# Binding an acidic helix and its adjoining loop on a Cro/CI regulator

How can an antibody grip a surface that mixes charge, hydrophobic side chains and bare backbone? This site on a Cro/CI family transcriptional regulator from Oceanospirillales presented all three, with an acidic helix running into a glycine-rich loop. The structures and binding effects described here were predicted computationally, and none is an experimental finding.

Target sequence: MNTYQKLLKRFDGNKSRVAKALGISQPAVTQWKGVIPRSQADRVDELTGGEISIAEIVRDHRRARQVRDK

Starting antibody Fv: VH: QVQLVQSGAEMKKPGSSVKVSCKASGGTDDSEKTDWVRQAPGQGLEWMGGIWTFLGTTKYAEKFQGRLTITADRATNTAYMELSSLRFEDTAIYYCARAARRRKPTRPLGYWGQGTLVTVSS VL: DIVMTQSPLSLPVTPGEPASISCRSNQSLENEIGIIYLNWYLQRPGQSPQVLIYFASNRFPGVPDRFSGSGSGTDFTLKISRVEAEDVGVYYCMQIMQIPDTFGPGTKVDIK

Predicted complex (target, then binder):
């Protein structure tokens, strides 16, 4: 389970609650396409008290880019 | 074990600037955020600002906006603060503090430097 | 800015006895998923601050279990179950909910 899935699970699958907690729109969360952007890494780390860390988010983002850039 | 070593004490005149370094040594670099906290003689702790070393993002307390600059050099694992337009009330011990990047917990400031006394006098 | 207060400001203690320090914020430090952005630090005489408790109730690794934190919302407590001589110093609560991060004024704990 990647960091996006963990974040969504903490909010019972509710993208609108995730968006509200981060101060962004729900469409922005949908446009993440299952990968937390680097620009939100510090906010997600802060929001979850480090349960979902910057390092884990960056790792997942890097892995997703490597698959996409083939 | 991570240790933070700061540059030595500084004697400065009003209107000048000071740059304080904070180098992490020992162990693996675990810092994701480096904060600067100062303490005037006989006073409590005051947060000044910080940098998320991986992201490069900085945040400053509003009272220091415009004269405080925080930077980091990841190659040397060193953070810096530079405070300009020094005044007598800037006389304080300046501490750097870091949270671990790869170890839990990642939010509390678990590692503190020894402090750098900056004295502003004419 | 979030204003932090502490009580008492000075706490004389007898070794072996319990001690309790209160911290209060003027805004809730708890987010919607239950994270409480309140940390406790000890500054021993002549030393840098050191973290004791993070997120109100979690001991930082290596901190003795005689230290405990509790509280929610705007009211927080640090307890020392049996004070030791090495526990003298100034205890600060610190909020990290809202920039600028702010400290309480400190509680000086000393042997009476």

The prefixes H: and L: mark the antibody's heavy and light chains, and unprefixed residues belong to the target. Numbering is sequential along each chain.

In the starting model, CDR-H2 lay against Asp42, Ile54 and Val58, while CDR-H3 followed the loop from Gly49 to Glu51. CDR-L1 covered the helix end at Glu46 to Thr48 and reached Arg10, Phe11 and Ala21. Each candidate was made from, and compared with, the best design so far, called the working design.

## The helix end and its flanks

L:Y37V was expected to reduce affinity. The CDR-L1 tyrosine had rested on Glu46 and hydrogen-bonded to the backbone of Glu46 and Leu47. Valine may have been too short to fill that space, although the candidate could not be placed reliably on the target.

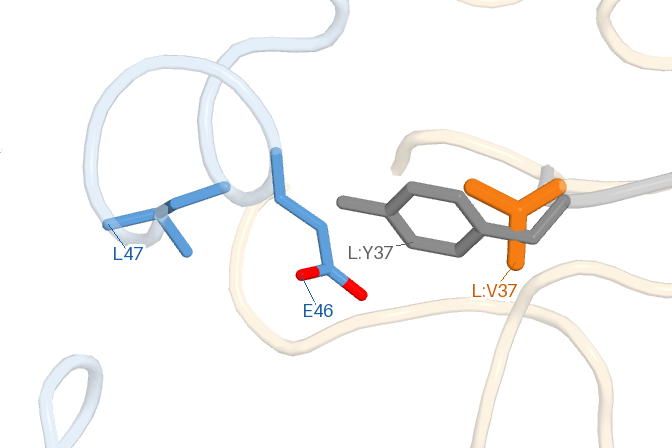
L:Y37V is overlaid on the earlier pose near Glu46 and Leu47, with the old side chain gray, the new one orange and target residues blue. In every panel, a dashed line is a polar contact in that particular model; the discussion ignores those that don't recur across predictions.

H:F54W + H:L55R + L:I35R was inferior by the score. The original side chains had covered Val58, Ile54 and the Thr48–Gly49 stretch, respectively. Burying arginine at such uncharged spots could be costly, but the binding geometry was uncertain and no change was isolated.

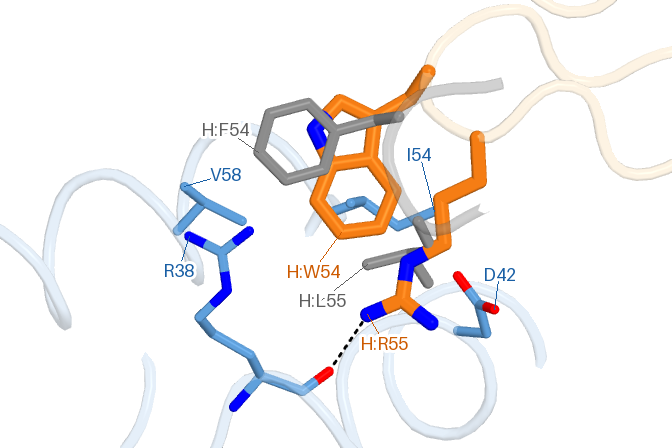
H:F54W + H:L55R is shown with Arg38, Asp42, Ile54 and Val58.

The next candidate, H:E32F + H:R107N + L:I33T, was also expected to reduce affinity. It removed a negative charge near Asp45, but also replaced the arginine lying on Glu46 and Gly49 and the isoleucine against Arg10 and Phe11. Lost packing may have outweighed any electrostatic relief, though no dependable structure emerged.

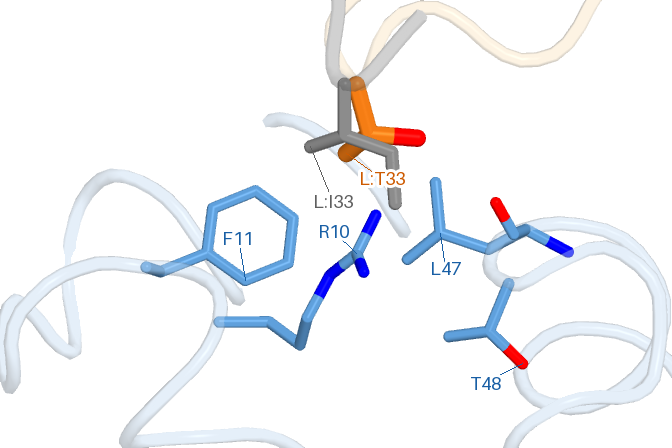
L:I33T is overlaid on the earlier pose beside Arg10, Phe11, Leu47 and Thr48.

In CDR-L2, L:F55W proved inferior by the score. Phenylalanine had lain on Gly49, where the absence of a side chain lets a ring approach the backbone. Tryptophan was perhaps too large, but its placement remained unresolved.

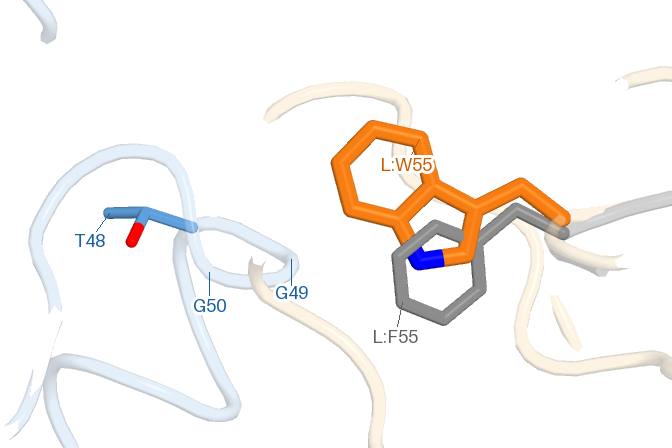
L:F55W is overlaid on the earlier pose near Thr48, Gly49 and Gly50.

Reduced affinity was likewise predicted for H:K104N. This CDR-H3 lysine had donated hydrogen bonds to the backbone of Gly50 and Glu51. Asparagine has less reach, which may have mattered in this early interface, but the model was too uncertain to tell.

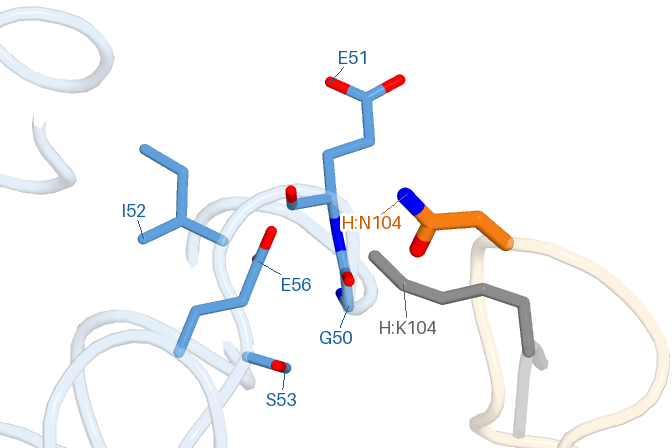
H:K104N appears with Gly50, Glu51, Ile52, Ser53 and Glu56.

L:E32D + L:I33Y + L:F55R was inferior by the score, leaving the starting sequence as the working design. The replaced residues had touched Ala21, the Arg10–Phe11 pair and Gly49, respectively. Without a trustworthy pose, the cause could not be located.

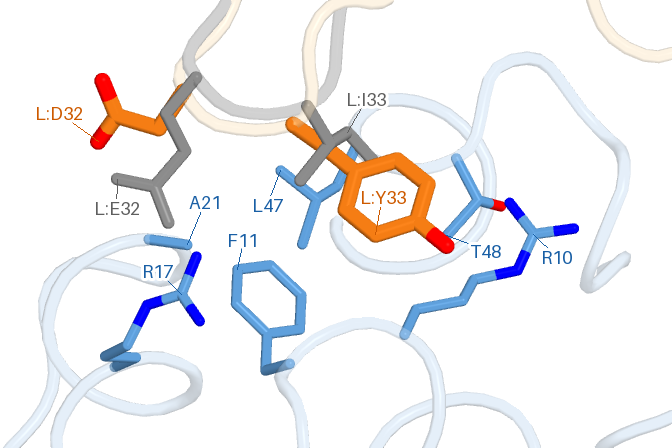
L:E32D + L:I33Y is shown near Arg10, Phe11, Arg17 and Ala21.

L:I33L was expected to enhance affinity and entered the working design. Isoleucine had contacted Arg10 and Phe11, whereas leucine settled among Phe11, Leu47 and Thr48. H:Arg107 also gained contact with Gly50. Moving the branch one carbon outward probably fitted this hydrophobic patch better without adding bulk.

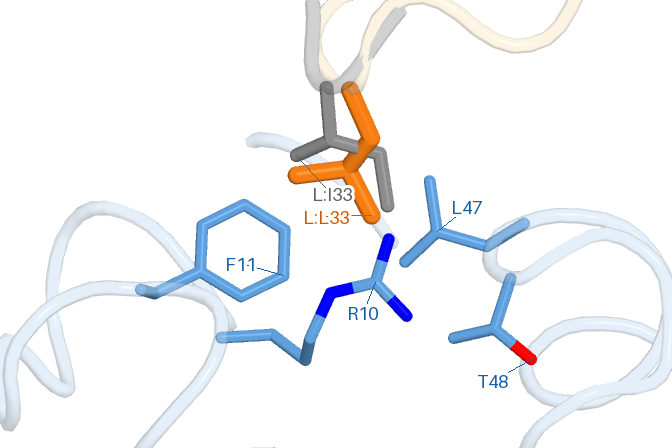
L:I33L appears among Arg10, Phe11, Leu47 and Thr48.

## Around the glycine loop

H:R101W + L:Y37L + L:I96Y was inferior by the score and was dropped. Tryptophan kept the arginine's contact with Ala55, and L:Tyr96 only grazed Gly49. L:Leu37 lost the tyrosine's backbone bonds and barely reached Glu46 and Gly49. Elsewhere, H:Leu55 left Ala41 and Asp42, and H:Arg107 left Glu46. Gains such as a bond from H:Thr106 to Gly50 apparently did not compensate.

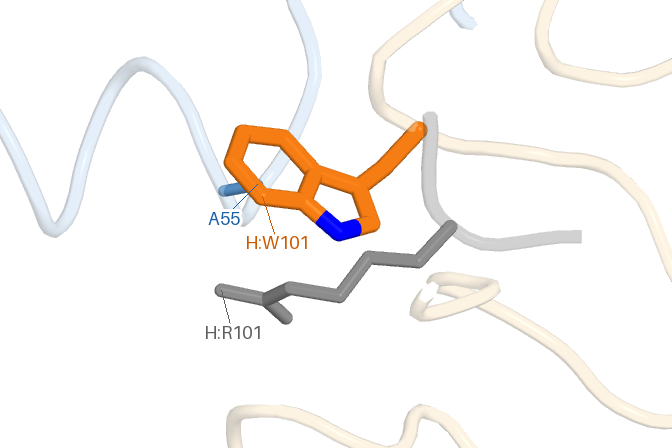
H:R101W is shown beside Ala55.

On its own, H:T106S was expected to reduce affinity. Threonine had merely brushed Gly50, and serine formed a hydrogen bond to its backbone. However, H:Glu32 lost contact with Ile54, and H:Leu55 with Ala41 and Asp42. The local bond seemed to come at the price of packing elsewhere, and threonine stayed.

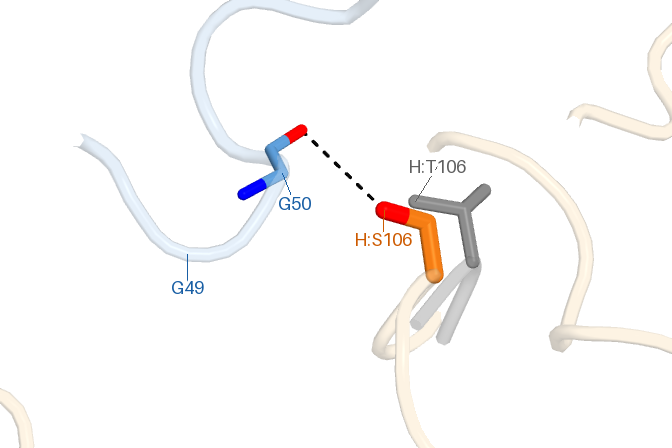
H:T106S appears beside Gly49 and Gly50.

L:Y37F was superior by the score and was kept. Removing the hydroxyl ended its bonds to the backbone of Glu46 and Leu47, and the ring now rested on Gly49, which L:Ile35 vacated. H:Arg107 bonded to the Glu46 backbone instead, and H:Lys59 formed a salt bridge with that residue's carboxylate. The hydroxyl was thus dispensable, perhaps because neighbors could rearrange to serve Glu46.

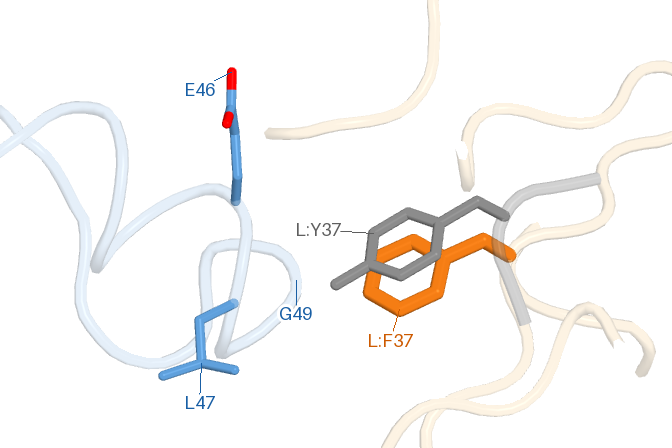
L:Y37F is shown with Glu46, Leu47 and Gly49.

## The acidic face and its neighbors

Enhanced affinity was predicted for H:W52Y + H:F54L + L:E32P, which became the working design. H:Tyr52 preserved the tryptophan's packing on Asp42, Glu46 and Ile54 and added a hydrogen bond to Glu46. H:Leu54 reached Ile54 and Ala55 as well as Val58. Proline gave up the glutamate's contacts with Phe11, Ala21 and Leu47 and only skimmed Arg17. The CDR-H2 gains offered a plausible explanation, though none was tested alone.

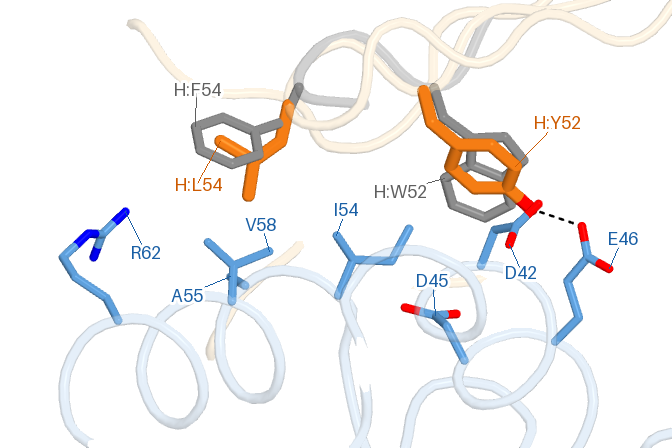
H:W52Y + H:F54L is shown with Asp42, Glu46, Ile54, Ala55 and Val58.

H:E32L + H:R102H + H:K104G left the score essentially unchanged and was not adopted. Leucine removed the like charge near Asp45 but also the contact with Ile54, which H:Ser31 picked up. Neither basic residue had a persistent target contact in the working design, nor did their replacements. That may explain why losing H:Lys104 was tolerated here.

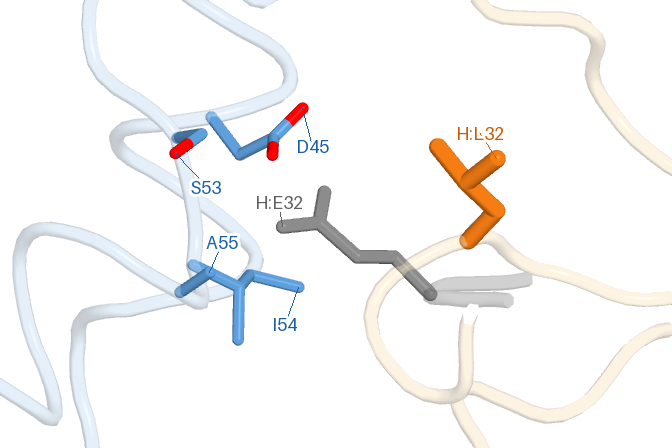
H:E32L appears near Asp45, Ser53, Ile54 and Ala55.

H:K59N + H:T106N + L:N31G was expected to reduce affinity. The salt bridges from H:Lys59 to Asp42 and Glu46 disappeared, as did the bond from L:Asn31 to the Leu47 backbone. H:Asn106 bonded to Gly50 and H:Arg107 paired with Asp45, but these gains seemed insufficient to replace the lost polar anchors.

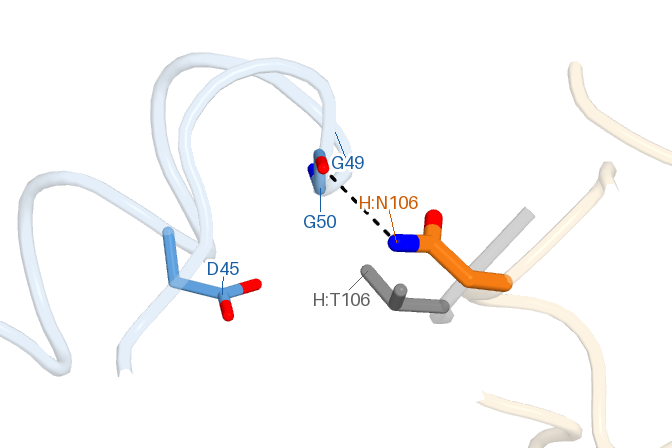
H:T106N is shown with Asp45, Gly49 and Gly50.

L:L33I + L:I35L + L:F55L was far inferior by the score. L:Ile33 held Phe11 and Thr48 but lost Arg10 and Leu47, while L:Leu35 still touched Thr48. L:Leu55 failed to maintain the ring's contact with Gly49, and H:Arg107 lost its bond to the Glu46 backbone. Every change preserved hydrophobic character, so the large penalty suggested that shape mattered here.

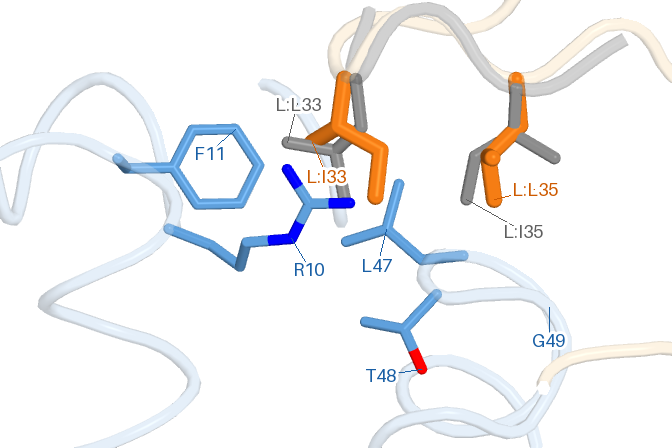
L:L33I + L:I35L appears among Arg10, Phe11, Leu47, Thr48 and Gly49.

H:Y52R + H:R107S + L:F37M was expected to enhance affinity and was carried forward. H:Arg52 traded the tyrosine's bond to Glu46 for a salt bridge with Asp42 while still lying against Ile54. H:Ser107 and L:Met37 made only glancing contacts where their predecessors had packed. Elsewhere, H:Lys33 paired with Asp45, and Arg38 met both the backbone of H:Leu54 and the side of H:Leu55. Better charge pairing along the helix may have outweighed the losses.

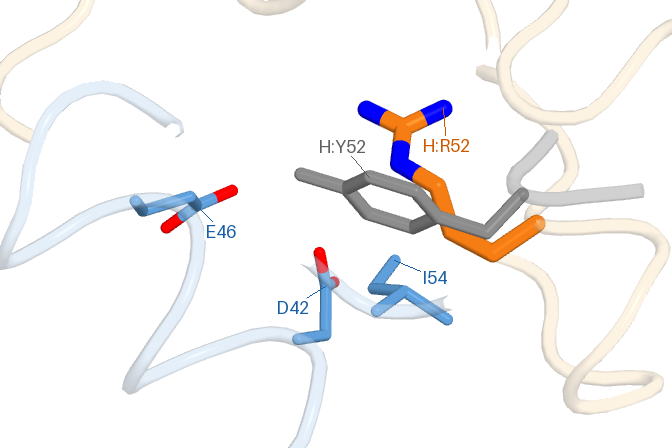
H:Y52R is shown with Asp42, Glu46 and Ile54.

H:R52K was inferior by the score, so arginine stayed. Lysine retained the Asp42 salt bridge and the Ile54 contact, leaving no local explanation. Farther away, H:Lys33 parted from Asp45, H:Leu55 from Arg38 and H:Lys104 from Gly50. Arginine's longer, broader end may have held the antibody in a position that supported those interactions.

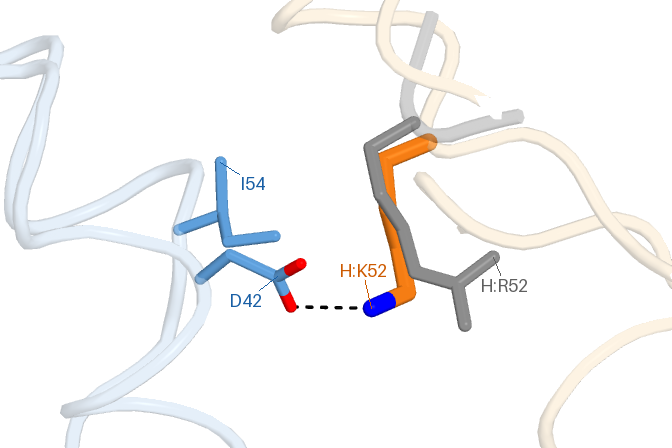
H:R52K appears beside Asp42 and Ile54.

## The loop backbone and Glu46

H:P105R + H:T106S + L:D101Y was superior by the score and became the working design. Where proline had made no lasting contact, H:Arg105 lay along Gly49 and Glu51 and formed a salt bridge with the latter. H:Ser106 exchanged the threonine's Gly50 bond for a backbone-to-backbone bond with Gly49. H:Lys104 paired similarly with Glu51, and H:Arg101 bonded to Gly50.

In CDR-L3, L:Tyr101 replaced an unengaged aspartate and hydrogen-bonded to Glu46. Adding a positive charge and removing a negative one plausibly suited this acidic site. H:T106S had been unfavorable alone, so either its effect depended on context or its partners offset it.

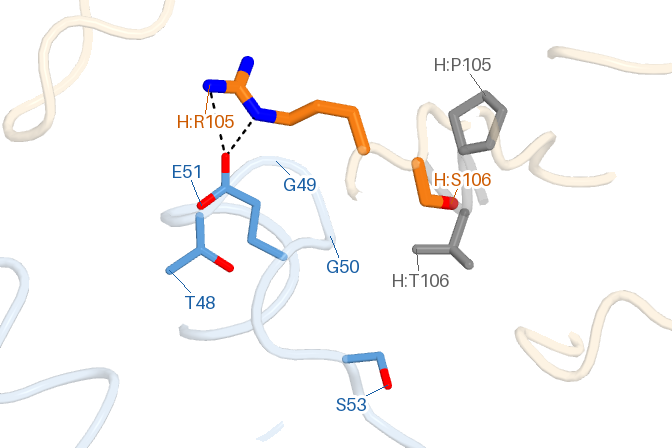
H:P105R + H:T106S is shown with Thr48, Gly49, Gly50, Glu51 and Ser53.

H:D30F + H:L55I + L:Y101F was expected to leave affinity about the same and was not retained. H:Phe30 lost the aspartate's faint contact with Ala55. H:Ile55 kept Ala41, Asp42 and Ile54 but released Arg38, and L:Phe101 could not hydrogen-bond to Glu46. Those interactions were perhaps minor, unless the changes offset one another.

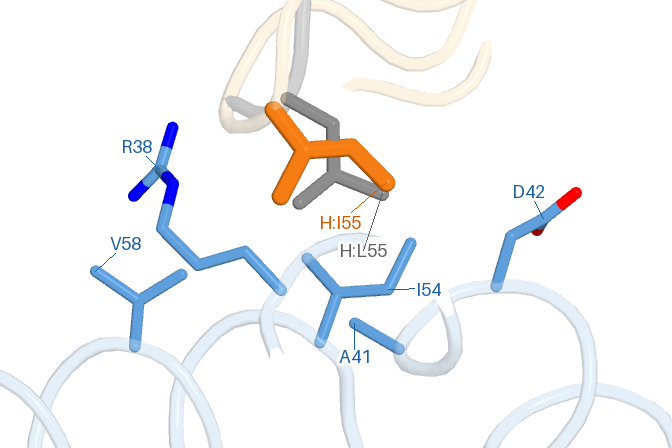
H:L55I appears with Arg38, Ala41, Asp42, Ile54 and Val58.

## The whole interface

The best design overall was the one produced by H:P105R + H:T106S + L:D101Y. Relative to the start, it carried H:W52R + H:F54L + H:P105R + H:T106S + H:R107S + L:E32P + L:I33L + L:Y37M + L:D101Y. It was far superior to the starting antibody by the score, and its interface was predicted with confidence.

Final sequence: VH: QVQLVQSGAEMKKPGSSVKVSCKASGGTDDSEKTDWVRQAPGQGLEWMGGIRTLLGTTKYAEKFQGRLTITADRATNTAYMELSSLRFEDTAIYYCARAARRRKRSSPLGYWGQGTLVTVSS VL: DIVMTQSPLSLPVTPGEPASISCRSNQSLENPLGIIMLNWYLQRPGQSPQVLIYFASNRFPGVPDRFSGSGSGTDFTLKISRVEAEDVGVYYCMQIMQIPYTFGPGTKVDIK

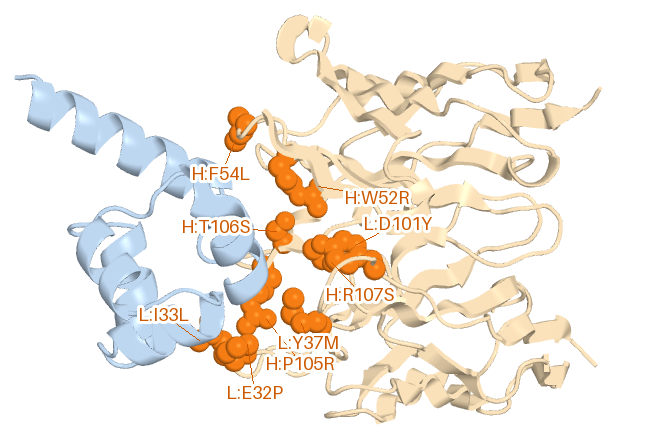
The final complex is shown with the target pale blue, the binder pale orange and side chains that differ from the start as orange spheres.

The predictions favored positive side chains placed directly against the target's acids: H:Arg52 at Asp42, H:Lys59 at Asp42 and Glu46, H:Lys33 at Asp45 and H:Arg105 at Glu51. They also favored hydrogen bonds to exposed backbone, from L:Asn31 at Leu47 and from CDR-H3 along Gly49 to Glu51.

Around these polar contacts, the models preferred closely fitted hydrophobic groups. H:Leu54 and H:Leu55 covered Ile54, L:Leu33 filled the patch around Phe11 and Leu47, L:Ile35 met Thr48, and L:Phe55 lay on Gly49. Light-chain position 37 accepted phenylalanine and, alongside other changes, methionine.

The predictions argued against valine at that position, against replacing L:Phe55, and against removing H:Lys59 and L:Asn31 together. They also discouraged treating similar residues as interchangeable: leucine outperformed isoleucine at L:33, and arginine outperformed lysine at H:52. An added hydrogen bond was no assurance of a better prediction when contacts elsewhere were lost.